Client: The target is a VRR-NUC domain-containing protein from Lactobacillales. What is the site like?

Consultant: It is a mostly helical surface, with contributions from loops and a strand. All the structures and outcomes we discuss are computed, and none comes from a binding measurement.

Client: The target sequence is: MQIENDIENYLIKKVELLGGLCMKFVSPGRRGVPDRIILIDGKTFFVELKRPGGVLRKDQLKMKEKFEKQGISVYVVETKQKADVLLTVIQQ

The starting nanobody, numbered sequentially like the target and not by an antibody scheme, is: QVQLQESGGGLVQPGGSLRLSCAASGRIGSNYAMSWFRQAPGKEREFVAVARWSDGATFYADSVQGRFTVSRDDAKNTVYLQMNSLKPEDTAVYYCAIRRIGGGSYAVTYWGQGTQVTVSA

The predicted pose of the binder on its target:
Amino acid sequence: MQIENDIENYLIKKVELLGGLCMKFVSPGRRGVPDRIILIDGKTFFVELKRPGGVLRKDQLKMKEKFEKQGISVYVVETKQKADVLLTVIQQ
Amino acid sequence: QVQLQESGGGLVQPGGSLRLSCAASGRIGSNYAMSWFRQAPGKEREFVAVARWSDGATFYADSVQGRFTVSRDDAKNTVYLQMNSLKPEDTAVYYCAIRRIGGGSYAVTYWGQGTQVTVSA
């Protein structure tokens, strides 16, 4: 989607400006894993990208819950404003 | 170590302009990024803009894109935020921050004290 691609590129470019890596995340054989992994300054963040108004699919929600049981957050980013919130968290 | 001092805040009418300054007490190395953040009463701090010191690359929060511009003066160790077409929703305390790029687990953000910007008719 063109709007989702805009949000994704927005996030990637800003993470990279800050010296981080924002890479596609895949886990063969597992559905619903987050779209992106961000590695920056000894920290790891997982991101699920959605178009504005988009919601997590059932498999994505279930996987997010599995990550959270391991103490790892999955950030759902469907707007540039939410990407800016994550950028604030990253810089703290 | 680096200390940061913001200035230039004040009261301005909607549609007006202000220029904020952030002076660093020490030399800013090429491996740093300087950012502007803001926090309105009762809201969480939000990203506004960032400039990478090595090449001057900049990015802006979507809410300020096209209205705000970050610039720098290497000789004065100072970063500026030019704020144009100001709106009441831009009212906040504005913070300057500096962070080392590639600092790993030792990356530390240094924050200024903040400067108040009020946009009111």
């Amino acid at each position: 989607m063109q709007i989702e691609n805009d949000i994704e590129n927005y996030l990637i470019k800003k993470v990279e400006l800050l010296g981080g890596l924002c890479m596609k995340f895949v886990s063969p054989g597992r559905r619903g894993v987050p779209d992106r992994i961000i590695l920056i300054d000894g920290k790891t963040f997982f991101v699920e990208l959605k178009r504005p108004g988009g919601v997590l699919r059932k498999d994505q929600l279930k996987m997010k819950e599995k990550f959270e049981k391991q103490g790892i957050s999955v950030y759902v980013v469907e707007t540039k404003q939410k990407a800016d919130v994550l950028l604030t968290v990253i810089q703290q | 170590q680096v200390q940061l001092q913001e200035s230039g805040g004040g009261l301005v009418q909607p549609g007006g302009s202000l220029r904020l300054s952030c002076a660093a007490s020490g030399r800013i190395g090429s491996n740093y990024a300087m950012s502007w953040f803001r926090q309105a009463p009762g809201k969480e701090r939000e990203f506004v803009a960032v400039a990478r010191w090595s090449d001057g690359a900049t990015f802006y929060a979507d809410s300020v894109q096209g209205r705000f511009t970050v610039s720098r003066d290497d000789a004065k160790n100072t970063v500026y935020l030019q704020m144009n077409s100001l709106k009441p929703e831009d009212t906040a305390v504005y913070y300057c921050a500096i962070r080392r790029i590639g600092g790993g687990s030792y990356a530390v953000t240094y924050w200024g004290q903040g400067t108040q910007v009020t946009v009111s008719a």

Each round edits the parent, the best design so far. What does the CDR3 replacement G104E do?

Consultant: The starting design has no reliable docked position, so G104 has no known partner. The variant is expected to be a weaker binder. It also fails to dock reliably, leaving no contacts to explain why.

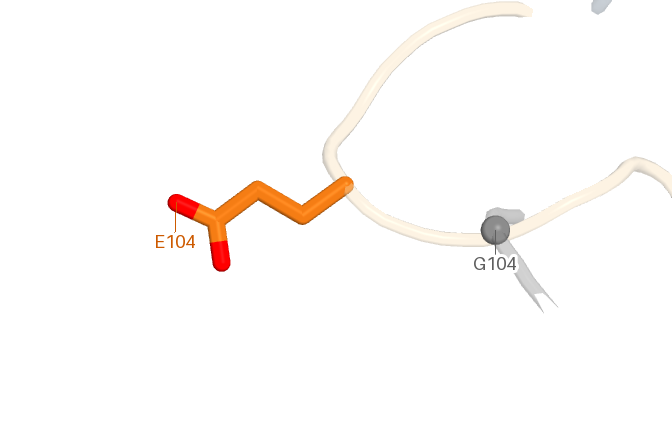
G104E, with the old binder overlaid on the new pose and no target residue near enough to draw; close-ups show old side chains gray, new ones orange and target residues blue. Throughout, dashed lines are the polar contacts of just the one model drawn; the text counts only contacts that most of the models share.

Client: What about R52A/R100Y, in CDR2 and CDR3?

Consultant: Neither arginine has assignable contacts. A weaker binder is expected, and with its placement still uncertain, the cause is unknown.

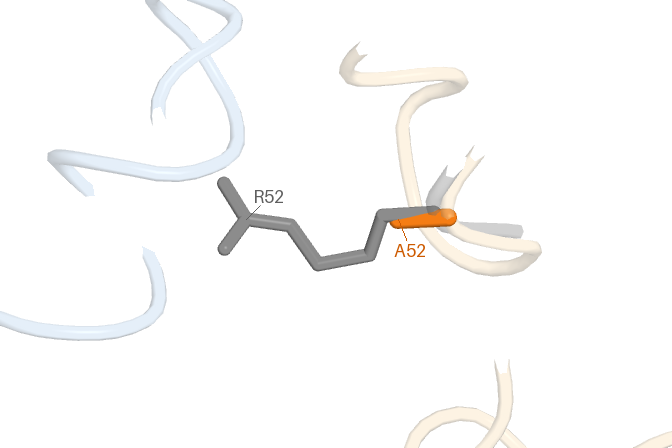
R52A, with the old binder overlaid on the new pose and no target residue within range.

Client: And T58W in CDR2?

Consultant: T58 likewise has no defined partner. Tryptophan is expected to make a weaker binder, again without a dependable pose to interpret.

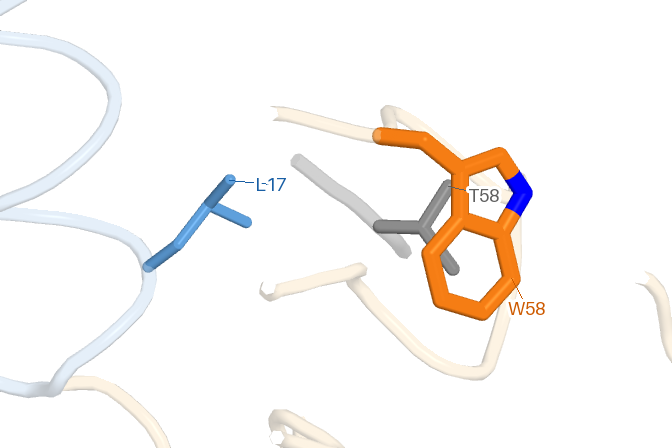
T58W beside target L17.

Client: How does G104S/A107S/T109P fare, all in CDR3?

Consultant: The old residues have no established contacts. This variant is expected to be a much stronger binder and becomes the parent. It adopts a definite pose, with P109 against target Q92, and S104 and S107 grazing target D41. Proline restricts the backbone, as does losing a glycine, so the loop may be better held in shape. No single replacement can take the credit.

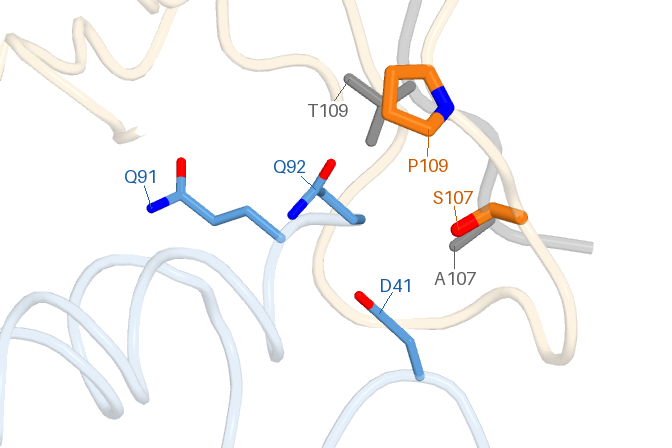
T109P and A107S with target D41, Q91 and Q92.

Client: What happens with A33V/S35T in CDR1?

Consultant: A33 has no lasting contact, and S35 only brushes target Q91. The pair is expected to give a stronger binder and is carried forward. V33 lightly touches target L18, and T35 hydrogen-bonds to target Q91. Binder R99 gains a hydrogen bond to the backbone of target L18 but stops packing against Q91, while binder D62 loses its backbone bond to target Y10. The two branched side chains may fill this area more snugly.

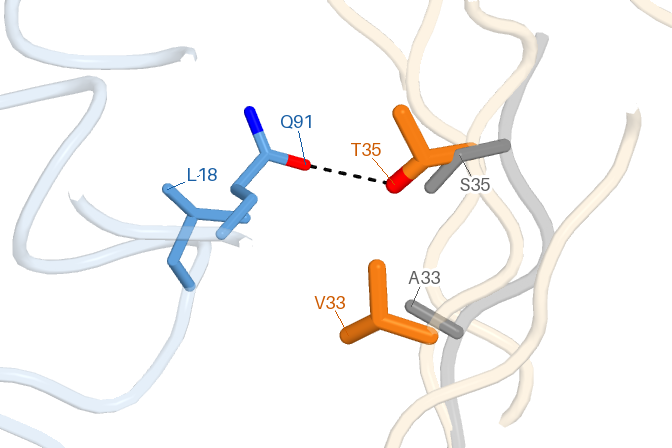
S35T and A33V with target L18 and Q91.

Client: And S105V/P109R in CDR3?

Consultant: S105 skims target D41 and G42, and P109 rests on target Q92. The result is expected to be a much weaker binder, with no reliable pose. Losing proline's packing or rigidity could be responsible, although the valine may contribute.

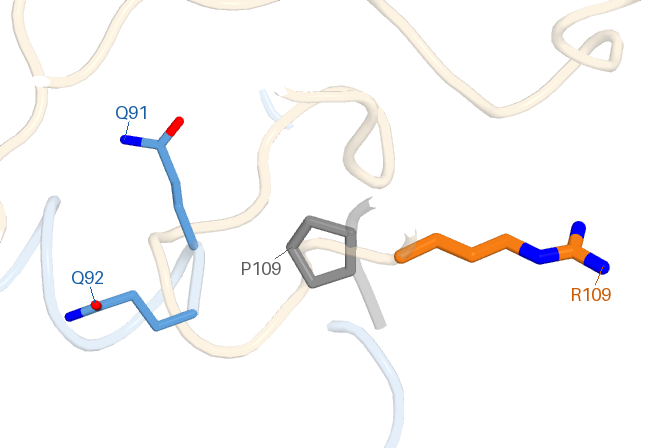
P109R overlaid on the parent's pose, with target Q91 and Q92.

Client: What about V33M/R52M/R99W, one in each CDR?

Consultant: V33 brushes target L18. R52 packs against target L17 and hydrogen-bonds to its backbone, while R99 bonds to the backbone of target L18 and forms a salt bridge with target D41. A much weaker binder is expected, and the docking becomes uncertain. Methionine and tryptophan cannot reproduce arginine's charged hydrogen-bonding group, which is a plausible cause.

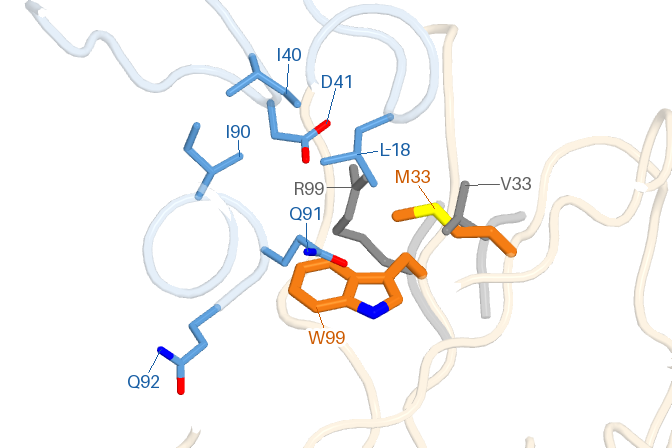
R99W and V33M overlaid on the parent's pose, with target residues including L18, D41 and Q91.

Client: How about V50P/R100S, in CDR2 and CDR3?

Consultant: Both make only light contact, V50 with target L18 and Q91, and R100 with target D41. This design is expected to be a much weaker binder and has no settled pose. Proline removes a backbone hydrogen-bond donor and might distort the strand at position 50, but its effect is not isolated.

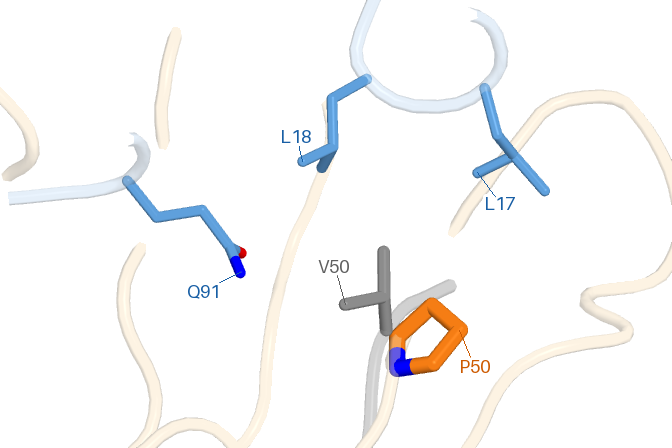
V50P overlaid on the parent's pose, with target L17, L18 and Q91.

Client: What does R52M/G102L/S104H do?

Consultant: In CDR2, R52 holds target L17, while G102 and S104 in CDR3 graze target D41. The expectation is a much weaker binder, without a trustworthy pose. Either the loss of R52's hydrogen bond or extra bulk in CDR3 could account for it.

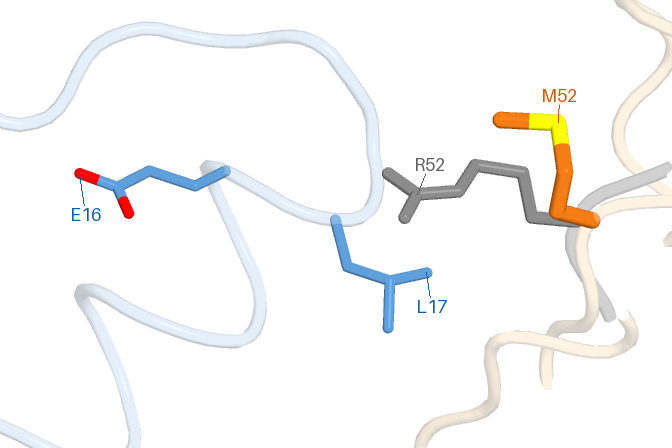
R52M overlaid on the parent's pose, with target E16 and L17.

Client: And R99L/I101V/S105P, within CDR3?

Consultant: R99 links target L18 and D41, I101 brushes target L18 and G19, and S105 skims target D41 and G42. This too is expected to be a much weaker binder, and it cannot be placed reliably. Leucine cannot make R99's polar bonds, which may matter, as may the new proline's constraint on the loop.

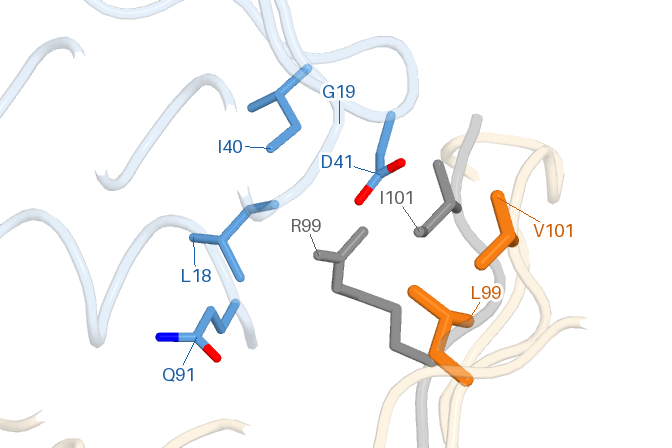
R99L and I101V overlaid on the parent's pose, with target residues including L18, G19 and D41.

Client: What about F59Y/I101V?

Consultant: F59, in CDR2, lies against target K14, L17 and L18, and I101 just reaches target L18 and G19. The variant is expected to be a much weaker binder. Yet Y59 and V101 keep the same partners, so the contacts do not explain the drop.

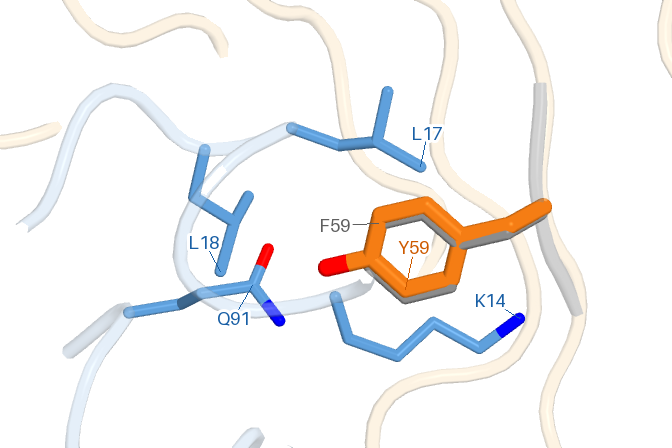
F59Y with target K14, L17, L18 and Q91.

Client: How does T58L compare?

Consultant: This CDR2 threonine makes no persistent contact in the parent. Binding is expected to be about the same, and the parent stays. Leucine does not engage the target either, which probably explains the tolerance.

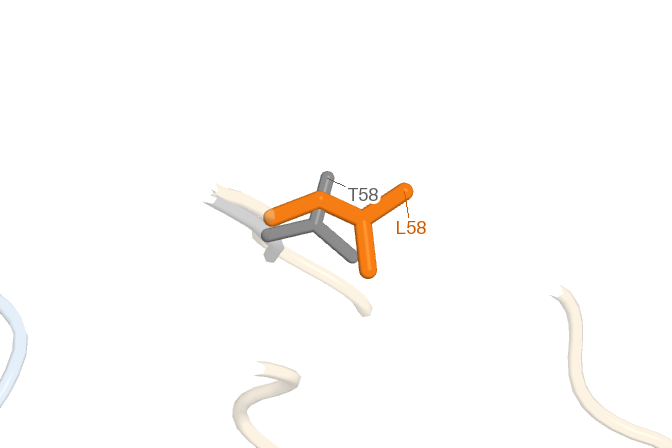
T58L, with no target residue close enough to draw.

Client: And R99T/S104G in CDR3?

Consultant: R99 bonds to target L18 and D41, and S104 lightly touches that same aspartate. A much weaker binder is expected, with no dependable pose. Threonine is uncharged and probably too short to span R99's partners, and restoring glycine may also loosen the loop.

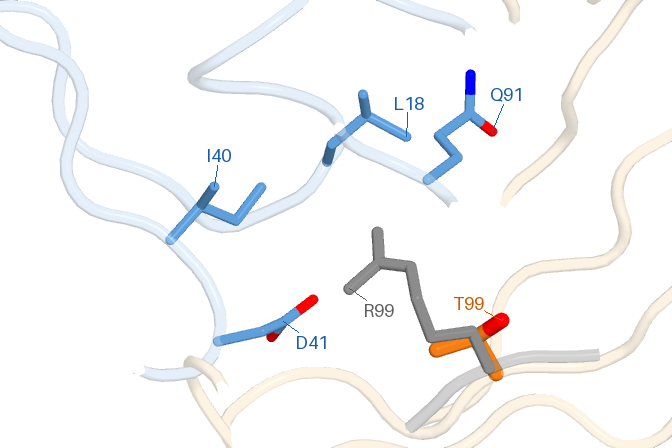
R99T overlaid on the parent's pose, with target L18, I40, D41 and Q91.

Client: What does G102S do alone?

Consultant: G102, in CDR3, has a glancing contact with target D41. Predicted binding is essentially unchanged, so the replacement is not kept. Serine makes no steady contact, suggesting that the original touch contributes little.

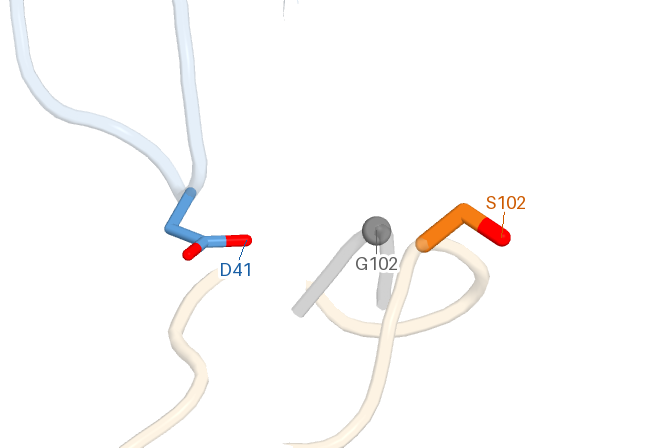
G102S with target D41.

Client: How about T35S/A57S, in CDR1 and CDR2?

Consultant: T35 hydrogen-bonds to target Q91, and A57 brushes target L17. This is expected to be a weaker binder. S35 keeps the bond and S57 packs against target L17, so the contacts offer no clear cause. Threonine's methyl group might help local packing, but this round cannot separate the two replacements.

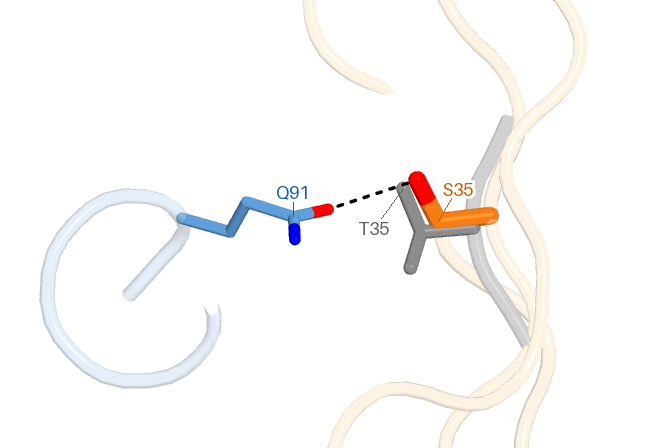
T35S with target Q91.

Client: And P109K in CDR3?

Consultant: P109 sits against target Q92. With lysine there, the design is expected to be a much weaker binder and loses its defined pose. This single replacement supports the inference that proline's compact ring or backbone constraint matters, though a long, positive side chain may also be unwelcome. Both readings fit the earlier arginine variant.

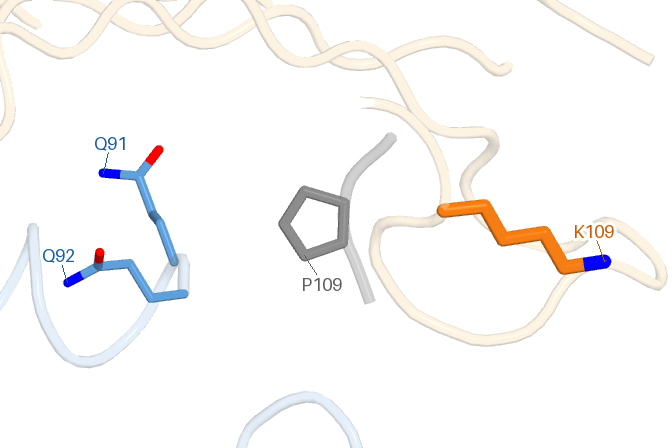
P109K overlaid on the parent's pose, with target Q91 and Q92.

Client: What happens with F59D in CDR2?

Consultant: The phenylalanine packs against target K14, L17 and L18. The variant is expected to be a stronger binder and becomes the parent. D59 gives up L18, still packs against K14 and L17, and adds a salt bridge to K14. In the binder's framework, E44 now meets target V85, and R45 gains packing and a backbone hydrogen bond with target T88, while D62 loses a backbone bond to target D84. Pairing with the lysine's charge seems worth more here than an aromatic ring.

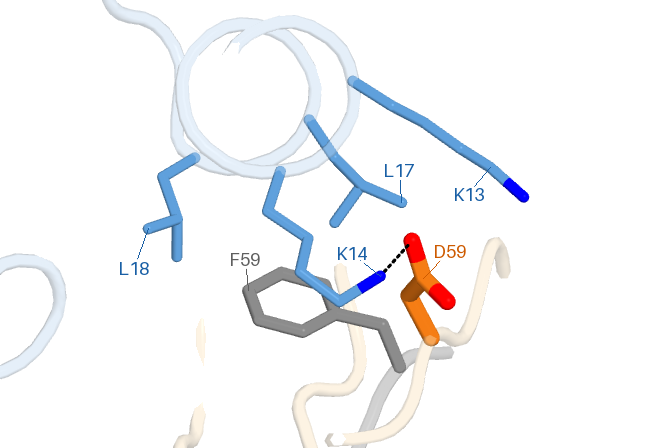
F59D with target K13, K14, L17 and L18.

Client: And R100Q/S104P in CDR3?

Consultant: R100 grazes target D41, and S104 has no stable contact in this parent. An equally strong binder is expected, more or less, so the parent is retained. Q100 keeps the light touch and P104 finds no steady partner, suggesting that both side chains are peripheral.

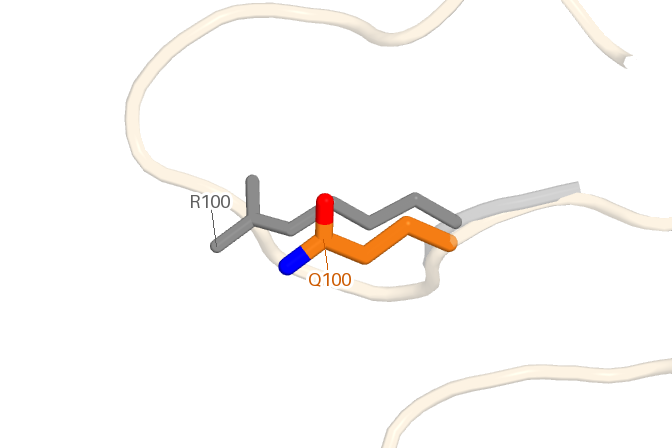
R100Q, with no target residue near enough to show.

Client: Which design comes out best overall?

Consultant: The one carrying A33V/S35T/F59D/G104S/A107S/T109P. It has a confidently predicted interface and is expected to be a much stronger binder than the start.

Its sequence is: QVQLQESGGGLVQPGGSLRLSCAASGRIGSNYVMTWFRQAPGKEREFVAVARWSDGATDYADSVQGRFTVSRDDAKNTVYLQMNSLKPEDTAVYYCAIRRIGGSSYSVPYWGQGTQVTVSA

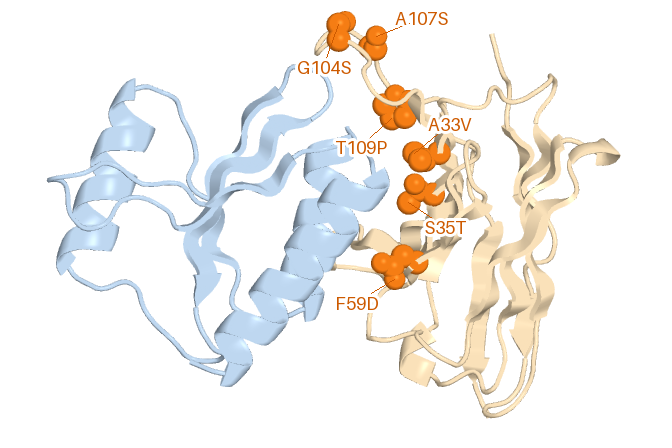
The whole final complex, with the target pale blue, the binder pale orange and side chains that differ from the start as orange spheres.

Client: So what does this target want from a binder?

Consultant: The predictions favor proline at binder position 109, against target Q92, and aspartate at 59, paired with target K14. Single replacements support both. They also favor arginine at 52 and 99, reaching the target backbone at L17 and L18 and the charge of D41, and small branched residues at 33 and 35, near target L18 and Q91. That evidence comes only from combined replacements.

In the modelled complex, binder V50 packs against target L17 and L18, and binder I101 against target G19. The framework also carries much of the interface, though no round tests it. Binder F37 and E44 through F47 cover the target helix from Q81 to Q91, and binder D62 forms a salt bridge with target K80.

Binder positions 58, 100, 102 and 104 tolerate some changes in the docked designs, without predicted gain. The predictions argue against long, positive side chains at 109, combinations that remove R52 or R99 or put proline at 50, and F59Y/I101V, however conservative that pair looks.